Side-chain replacements in a nanobody against the mRNA interferase RelE/StbE

The nanobody covers a surface of the bacterial mRNA interferase RelE/StbE where strands, one near the N-terminus, lie beside helices, presenting both hydrophobic and charged side chains.

Target sequence: MEVVFTKTFLKDLAKVFPVKRRKEIEHFIFEELQLVSSLEEIDFAEKMKGHKNFYKIRFGDYRMGIYRLENRIELKRVLHRKEIYKYFP

Starting nanobody: QVQLVESGGGLVQAGGSLRLSCAASGSTSDIAVMGWYRQAPGKQRELVAAIWIFGYTFYADSVKGRFTISRGNAKNTVYLQMNSLSVEDTAVYYCAANAHSDGRIRMDLNNFDYWGQGTQVTVSS

All structures and outcomes here are computed, and none is confirmed by experiment. Residues are numbered sequentially along each chain, without an antibody numbering scheme. Every replacement is in the nanobody, and each candidate is compared with the working design, the best so far.

1. Problem. The starting design has no reliably modelled pose, so the contacts of its CDR3 residue His100 are unknown. Does phenylalanine in place of His100 cost any binding? Solution. No, predicted binding gains greatly, and this becomes the working design. Phe100 rests against target Lys7 and Leu10. Its nonpolar ring probably suits the leucine and the lysine's hydrocarbon stem better than polar histidine does.

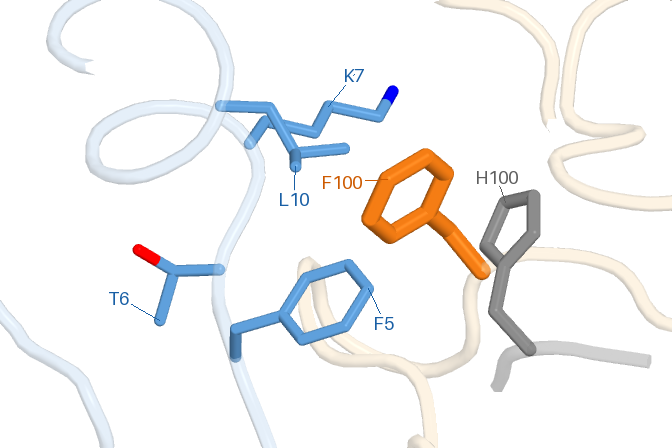
Phenylalanine (orange) in place of His100 (gray), with target Phe5, Thr6, Lys7 and Leu10 in blue. Throughout, dashed lines are the polar contacts of just the one model drawn; the text counts only contacts that most of the models share.

2. Problem. Gly103 in CDR3 shares a backbone hydrogen bond with target Lys7. Would tryptophan in place of Gly103 make the nanobody bind any differently? Solution. Yes, far more weakly by prediction, so glycine stays. The hydrogen bond survives and the indole lies against Lys7, so the contacts do not explain the loss. The loop may need a conformation that glycine adopts more easily.

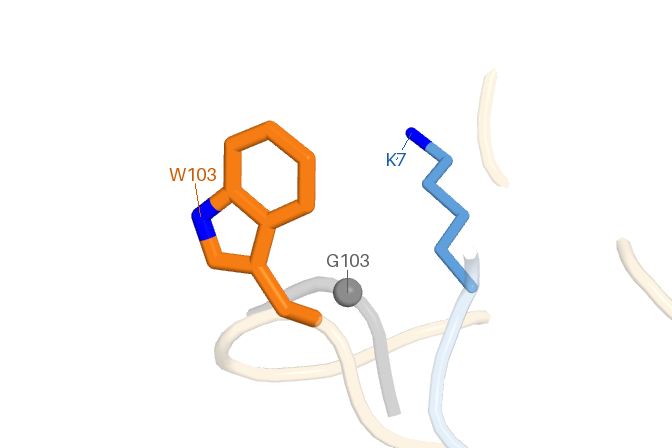
Tryptophan in place of Gly103, beside target Lys7.

3. Problem. In CDR2, Phe54 touches target Leu10, Leu13 and Phe30, while Tyr56 touches target Glu26 and Phe30 and hydrogen-bonds to Glu31. In CDR3, Ile105 lies against target Phe5 and pairs with its backbone. Is binding better or worse with asparagine in place of Phe54, glutamate in place of Tyr56 and leucine in place of Ile105? Solution. Far worse in the prediction, and none is kept. No dependable pose emerges. Lost hydrophobic surface and an acid near the target's glutamates are plausible causes, but the effects cannot be separated.

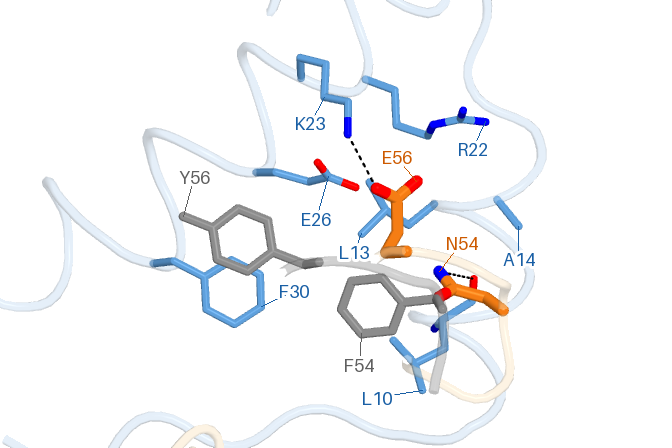
Glutamate in place of Tyr56 and asparagine in place of Phe54, with target Leu10, Leu13, Glu26 and Phe30.

4. Problem. Briefly, what does methionine in place of Phe54, against target Leu10, Leu13 and Phe30, do to binding? Solution. It improves predicted binding and joins the working design. Met54 touches the same helical residues, so its flexible chain may simply fit among them better than a rigid ring.

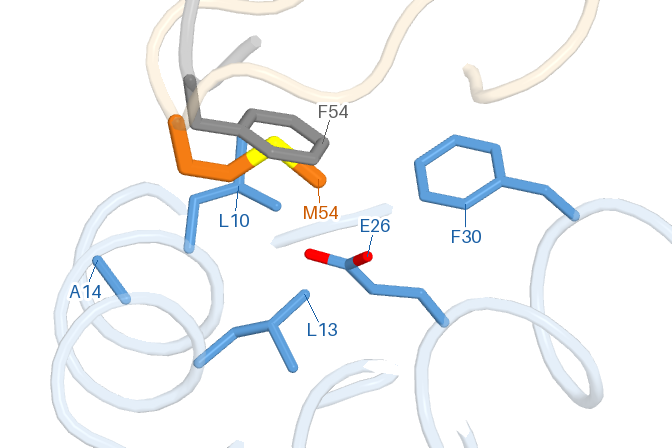
Methionine in place of Phe54, with target Leu10, Leu13, Ala14, Glu26 and Phe30.

5. Problem. Trp52 in CDR2 sits against target Phe5 and Phe30. What is the verdict on methionine in place of Trp52? Solution. Highly detrimental to predicted binding, so tryptophan stays. Met52 reaches both rings, and the nanobody's Met54 adds contact with target Glu26. No partner is lost, but a slender chain probably covers these aromatics less well than a broad indole.

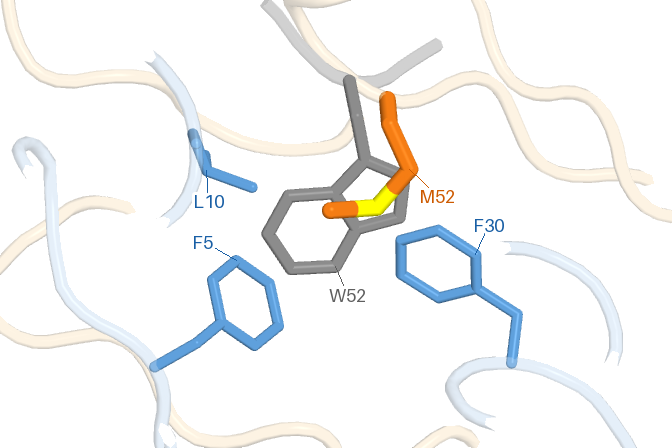
Methionine in place of Trp52, with target Phe5, Leu10 and Phe30.

6. Problem. Arg106 in CDR3 lies against target Glu2 and forms a salt bridge with it. Does tyrosine in place of Arg106 cost anything? Solution. No, predicted binding holds about level, and the working design is unchanged. Tyr106 touches target Glu2 and Val4. Either the salt bridge contributes little or the added packing offsets its loss.

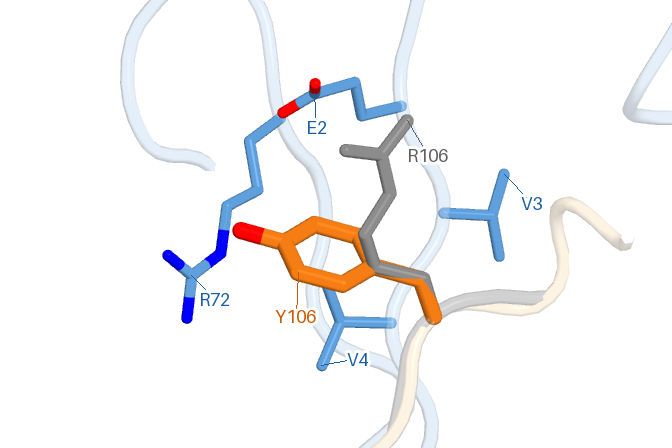
Tyrosine in place of Arg106, with target Glu2, Val3, Val4 and Arg72.

7. Problem. Would glutamine in place of Phe100, which covers target Lys7 and Leu10, change binding? Solution. Yes, it is predicted to be far weaker, and phenylalanine stays. Gln100 reaches Lys7 but not Leu10, and the nanobody's Gly103 loses its backbone bond to Lys7. The ring may both bury the leucine and steady the neighbouring loop.

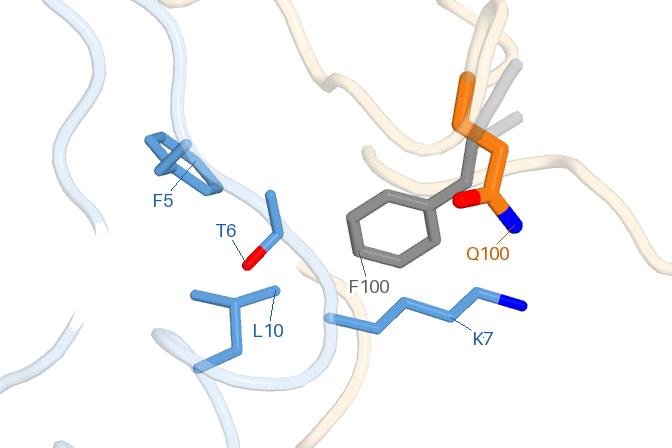
Glutamine in place of Phe100, with target Phe5, Thr6, Lys7 and Leu10.

8. Problem. Ile105 meets target Phe5 through both backbone and side chain. Should someone ordering tryptophan in place of Ile105 expect better or worse binding? Solution. Worse; predicted binding drops sharply, and the candidate is set aside. Trp105 keeps those contacts and spreads onto target Thr6, Lys7 and Leu10. The nanobody's Met54 trades target Phe30 for Ala14, and its Tyr56 adds packing with target His27 and Glu31. However, its Phe100 loses Leu10 and its Gly103 loses the bond to Lys7. The bulky indole seems to displace useful neighbours.

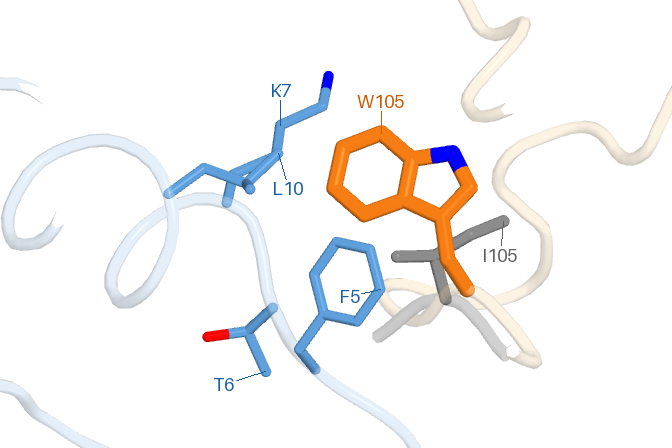
Tryptophan in place of Ile105, with target Phe5, Thr6, Lys7 and Leu10.

9. Problem. Along CDR3, Ile105 meets target Phe5 and Arg106 meets target Glu2. Met107 pairs with the backbone of target Val3 and touches Val3, Phe5, Ile29, Phe30 and Gln34. In short, how do valine in place of Ile105, valine in place of Arg106 and tyrosine in place of Met107 affect binding? Solution. They improve predicted binding, and all are carried forward. The backbone bonds persist, Val105 still touches Phe5, and Val106 touches Glu2 without a salt bridge. Tyr107 gives up Ile29 but hydrogen-bonds to the backbone of Phe30. Elsewhere, the backbone of Ser29 in CDR1 bonds to target Lys7, and Met54 reaches target Glu26. The new hydrogen bonds may help, though no single replacement can be credited.

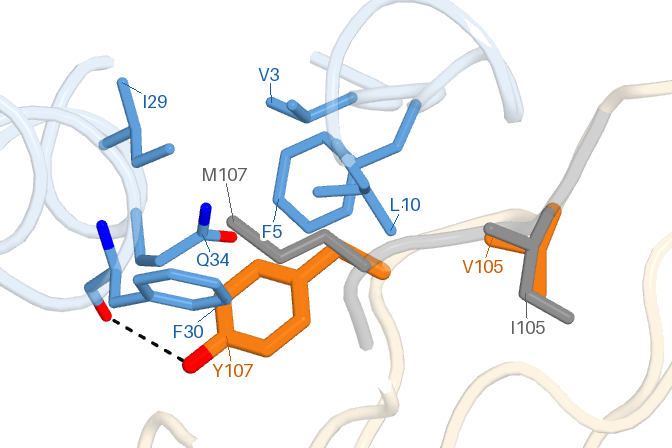
Tyrosine in place of Met107 and valine in place of Ile105, with target Val3, Phe5, Phe30 and Gln34.

10. Problem. Ile53 in CDR2 only grazes target Leu10, Phe100 covers target Lys7 and Leu10, and Val106 touches target Glu2. What is the verdict on valine in place of Ile53, serine in place of Phe100 and isoleucine in place of Val106? Solution. Very detrimental by prediction, and none is retained. The nanobody cannot be placed with confidence. Losing the ring at 100 is the likeliest cause, given candidate 7, but is not isolated here.

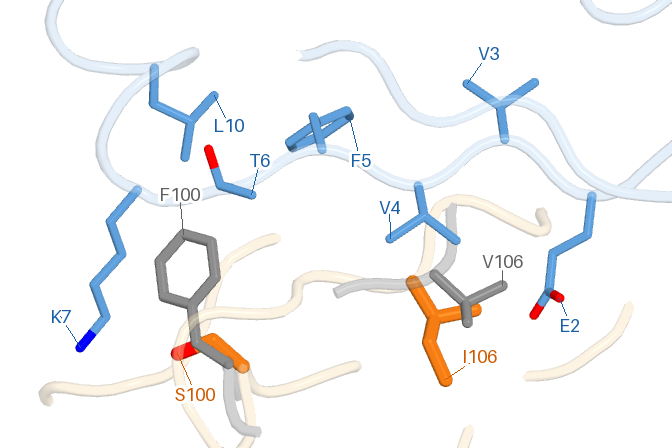
Isoleucine in place of Val106 and serine in place of Phe100, with target Glu2 through Lys7 and Leu10.

11. Problem. Tyr107 touches target Val3, Phe5, Phe30 and Gln34 and bonds to the backbones of Val3 and Phe30. Does valine in place of Tyr107 cost binding? Solution. Yes, predicted binding falls, so tyrosine stays. Val107 keeps those neighbours and adds target Ile29, but loses the bond to Phe30. The nanobody's Phe100 gains target Thr6, while its Ser29 loses the bond to target Lys7 and its Met54 loses target Leu13 and Glu26. Tyrosine's reach and hydroxyl may help seat the whole interface.

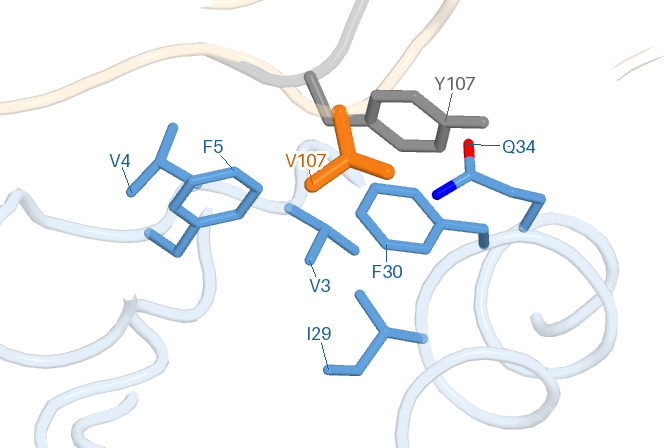
Valine in place of Tyr107, with target Val3, Phe5, Ile29, Phe30 and Gln34.

12. Problem. Phe100 covers target Lys7 and Leu10, Gly103 bonds to that lysine's backbone, and Val106 touches target Glu2. Would histidine in place of Phe100, methionine in place of Gly103 and tyrosine in place of Val106 alter binding? Solution. Yes, computed binding is far weaker, and the working design stands. There is no trustworthy pose to inspect. Earlier single replacements cast more suspicion on positions 100 and 103 than on 106, which tolerates tyrosine in candidate 6.

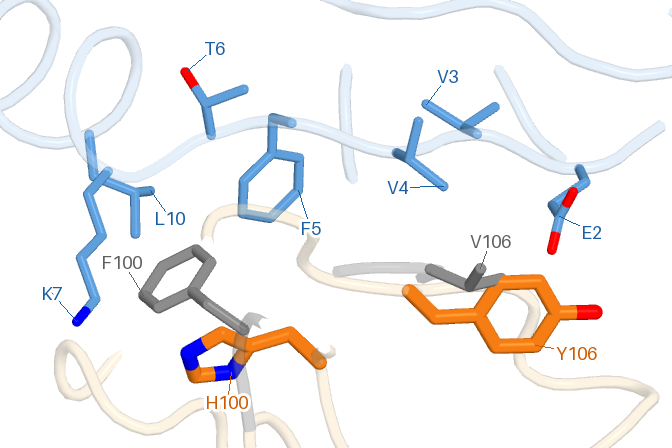
Tyrosine in place of Val106 and histidine in place of Phe100, with target Glu2 through Lys7 and Leu10.

13. Problem. Val105 lies against target Phe5 and pairs with its backbone. Is binding better or worse with threonine in place of Val105? Solution. Worse; predicted binding drops, and valine stays. Thr105 makes the same contacts. Since the shapes are similar, the likely cost is putting a hydroxyl where a methyl group sits near an aromatic ring.

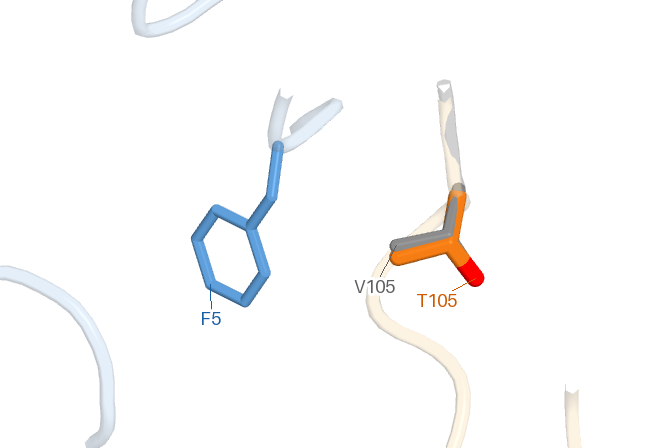
Threonine in place of Val105, beside target Phe5.

14. Problem. Tyr56 meets target Glu26, Phe30 and Glu31, Phe100 meets target Lys7 and Leu10, and Val105 meets target Phe5. Briefly, what follows from leucine in place of Tyr56, threonine in place of Phe100 and leucine in place of Val105? Solution. Predicted binding is severely impaired, and none is kept. The pose is too uncertain to assign contacts. Removing both aromatic rings may be responsible, though each replacement's share is unknown.

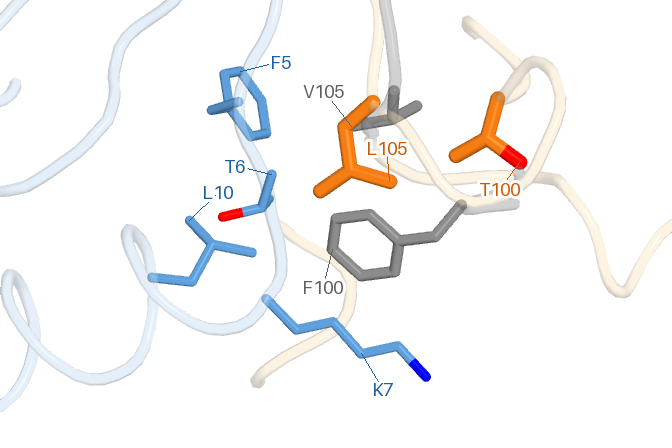
Leucine in place of Val105 and threonine in place of Phe100, with target Phe5, Thr6, Lys7 and Leu10.

15. Problem. Ser29 bonds through its backbone to target Lys7, Tyr56 meets target Glu26, Phe30 and Glu31, and Tyr107 spans target Val3, Phe5, Phe30 and Gln34. What is the verdict on tyrosine in place of Ser29, arginine in place of Tyr56 and valine in place of Tyr107? Solution. Strongly detrimental to modelled binding, so all are dropped. Arg56 touches Phe30 and forms salt bridges with both glutamates, but Tyr29 merely brushes Lys7. Val107 adds target Val4 and Ile29 while losing the bond to Phe30, and the nanobody's Met54 leaves target Leu13 and Glu26. The drop exceeds that for Val107 alone, suggesting that at least one other replacement adds to it.

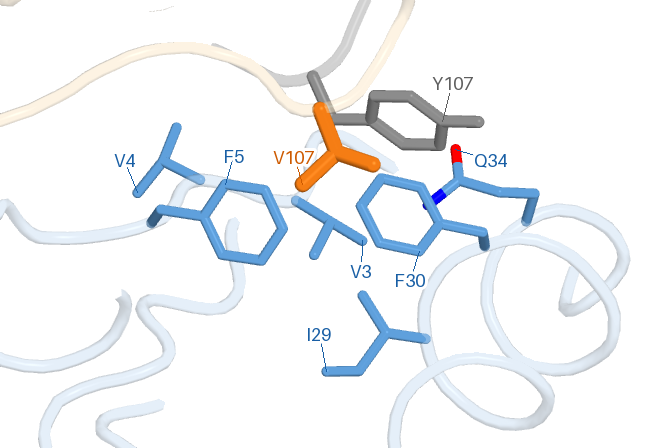
Valine in place of Tyr107, with target Val3, Val4, Phe5, Ile29, Phe30 and Gln34.

16. Problem. Phe100 still covers target Lys7 and Leu10, now with Val105, Val106 and Tyr107 in its loop. Does glutamine in place of Phe100 cost anything in this setting? Solution. Yes, a great deal of predicted binding, and phenylalanine stays. This time no reliable pose is found, so the revised loop apparently still depends on the ring.

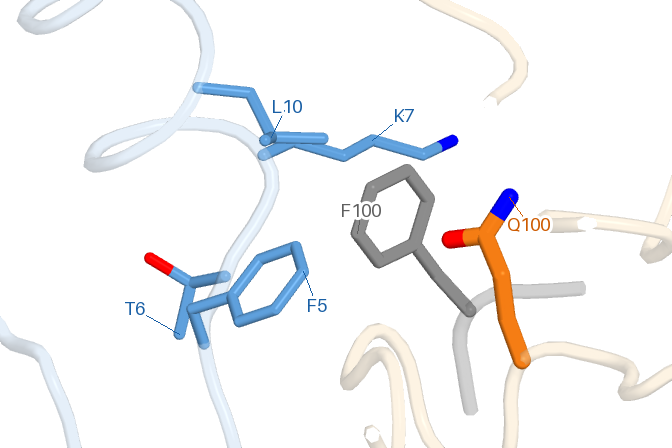
Glutamine in place of Phe100, near target Phe5, Thr6, Lys7 and Leu10.

17. Problem. Ser29 bonds to target Lys7, Met54 touches target Leu10, Leu13, Glu26 and Phe30, and Val106 touches target Glu2. Would phenylalanine in place of Ser29, isoleucine in place of Met54 and proline in place of Val106 make a difference? Solution. Yes, binding is expected to be far weaker, and none is adopted. Phe29 only skims Lys7, Ile54 retains just the leucines, and Pro106 leaves Glu2 for faint contact with target Val3 and Val4. Isoleucine's shorter reach or proline's constrained backbone could contribute, but neither is tested alone.

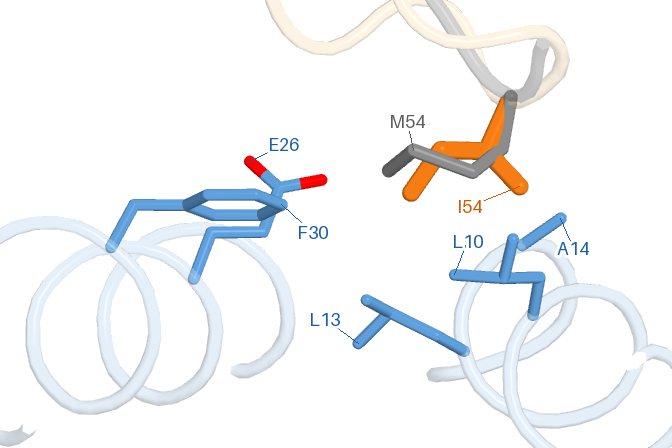
Isoleucine in place of Met54, with target Leu10, Leu13, Ala14, Glu26 and Phe30.

18. Problem. Tyr56 rests on target Glu26 and Phe30 and hydrogen-bonds to Glu31. Should an order for arginine in place of Tyr56 alone yield a better or worse binder? Solution. Worse; predicted binding declines, and tyrosine stays. Arg56 keeps Phe30 and forms a salt bridge with Glu31, but loses Glu26. Pairing charges apparently does not repay the loss of the ring's packing.

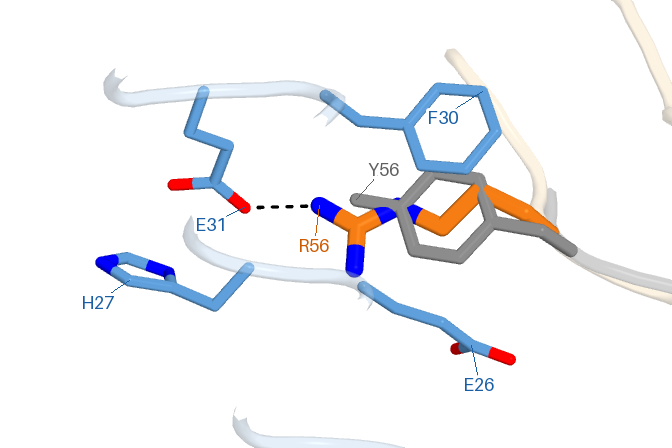
Arginine in place of Tyr56, with target Glu26, His27, Phe30 and Glu31.

19. Problem. Ile53 makes only glancing contact with target Leu10. In brief, what does leucine in place of Ile53 do? Solution. It has essentially no predicted effect, and isoleucine stays. Leu53 makes no consistent contact with the target, which suggests that this side chain contributes little to the interface.

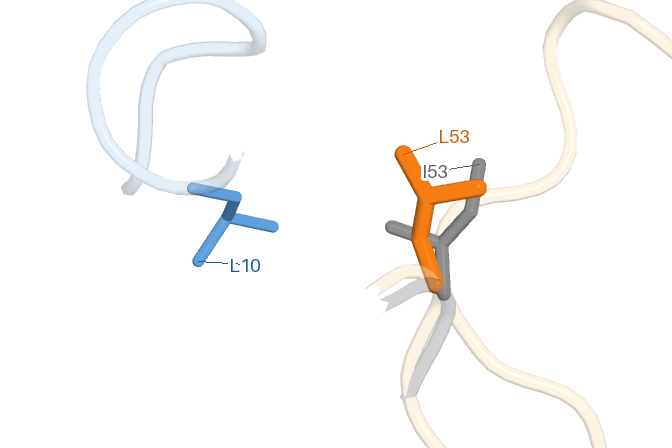
Leucine in place of Ile53, with target Leu10.

The best design overall is candidate 9, predicted to bind far better than the start. It carries Met54, Phe100, Val105, Val106 and Tyr107.

Final nanobody: QVQLVESGGGLVQAGGSLRLSCAASGSTSDIAVMGWYRQAPGKQRELVAAIWIMGYTFYADSVKGRFTISRGNAKNTVYLQMNSLSVEDTAVYYCAANAFSDGRVVYDLNNFDYWGQGTQVTVSS

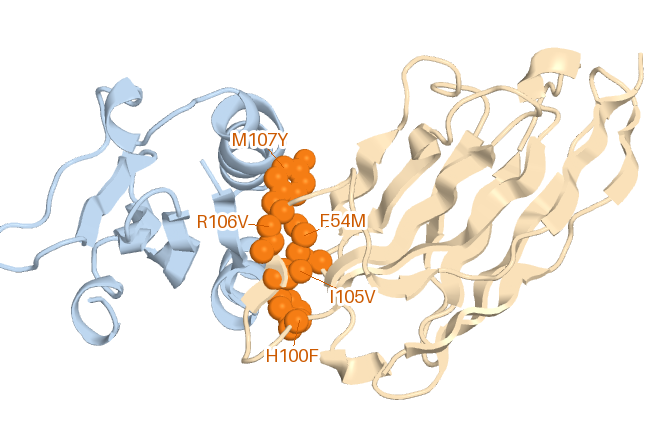
The final complex, with the target pale blue, the nanobody pale orange and side chains that differ from the start as orange spheres.

The predictions favor a binder whose CDR3 backbone pairs with target Val3, Phe5 and Lys7, surrounded by well-fitted hydrophobic side chains. In CDR3, they favor phenylalanine at 100 over target Lys7 and Leu10, glycine at 103, a compact nonpolar residue such as valine or isoleucine at 105, and tyrosine at 107 reaching the backbone of target Phe30. In CDR2, they favor tryptophan at 52 across target Phe5 and Phe30, flexible methionine at 54 against target Leu10 and Leu13, and tyrosine at 56 beside target Glu26, Phe30 and Glu31.

Nanobody positions 53 and 106 appear more tolerant. Its Ser29 is replaced only alongside other residues, so its preference is uncertain. Its Arg104, never varied, touches target Val4 and forms a salt bridge with target Glu74, near the like charges of target Arg72 and Lys76.

The predictions disfavor polar residues at 100 or 105, great bulk at 103 or 105, and giving up the rings at 52, 56 or 107, even where the substitute brings a new contact or salt bridge.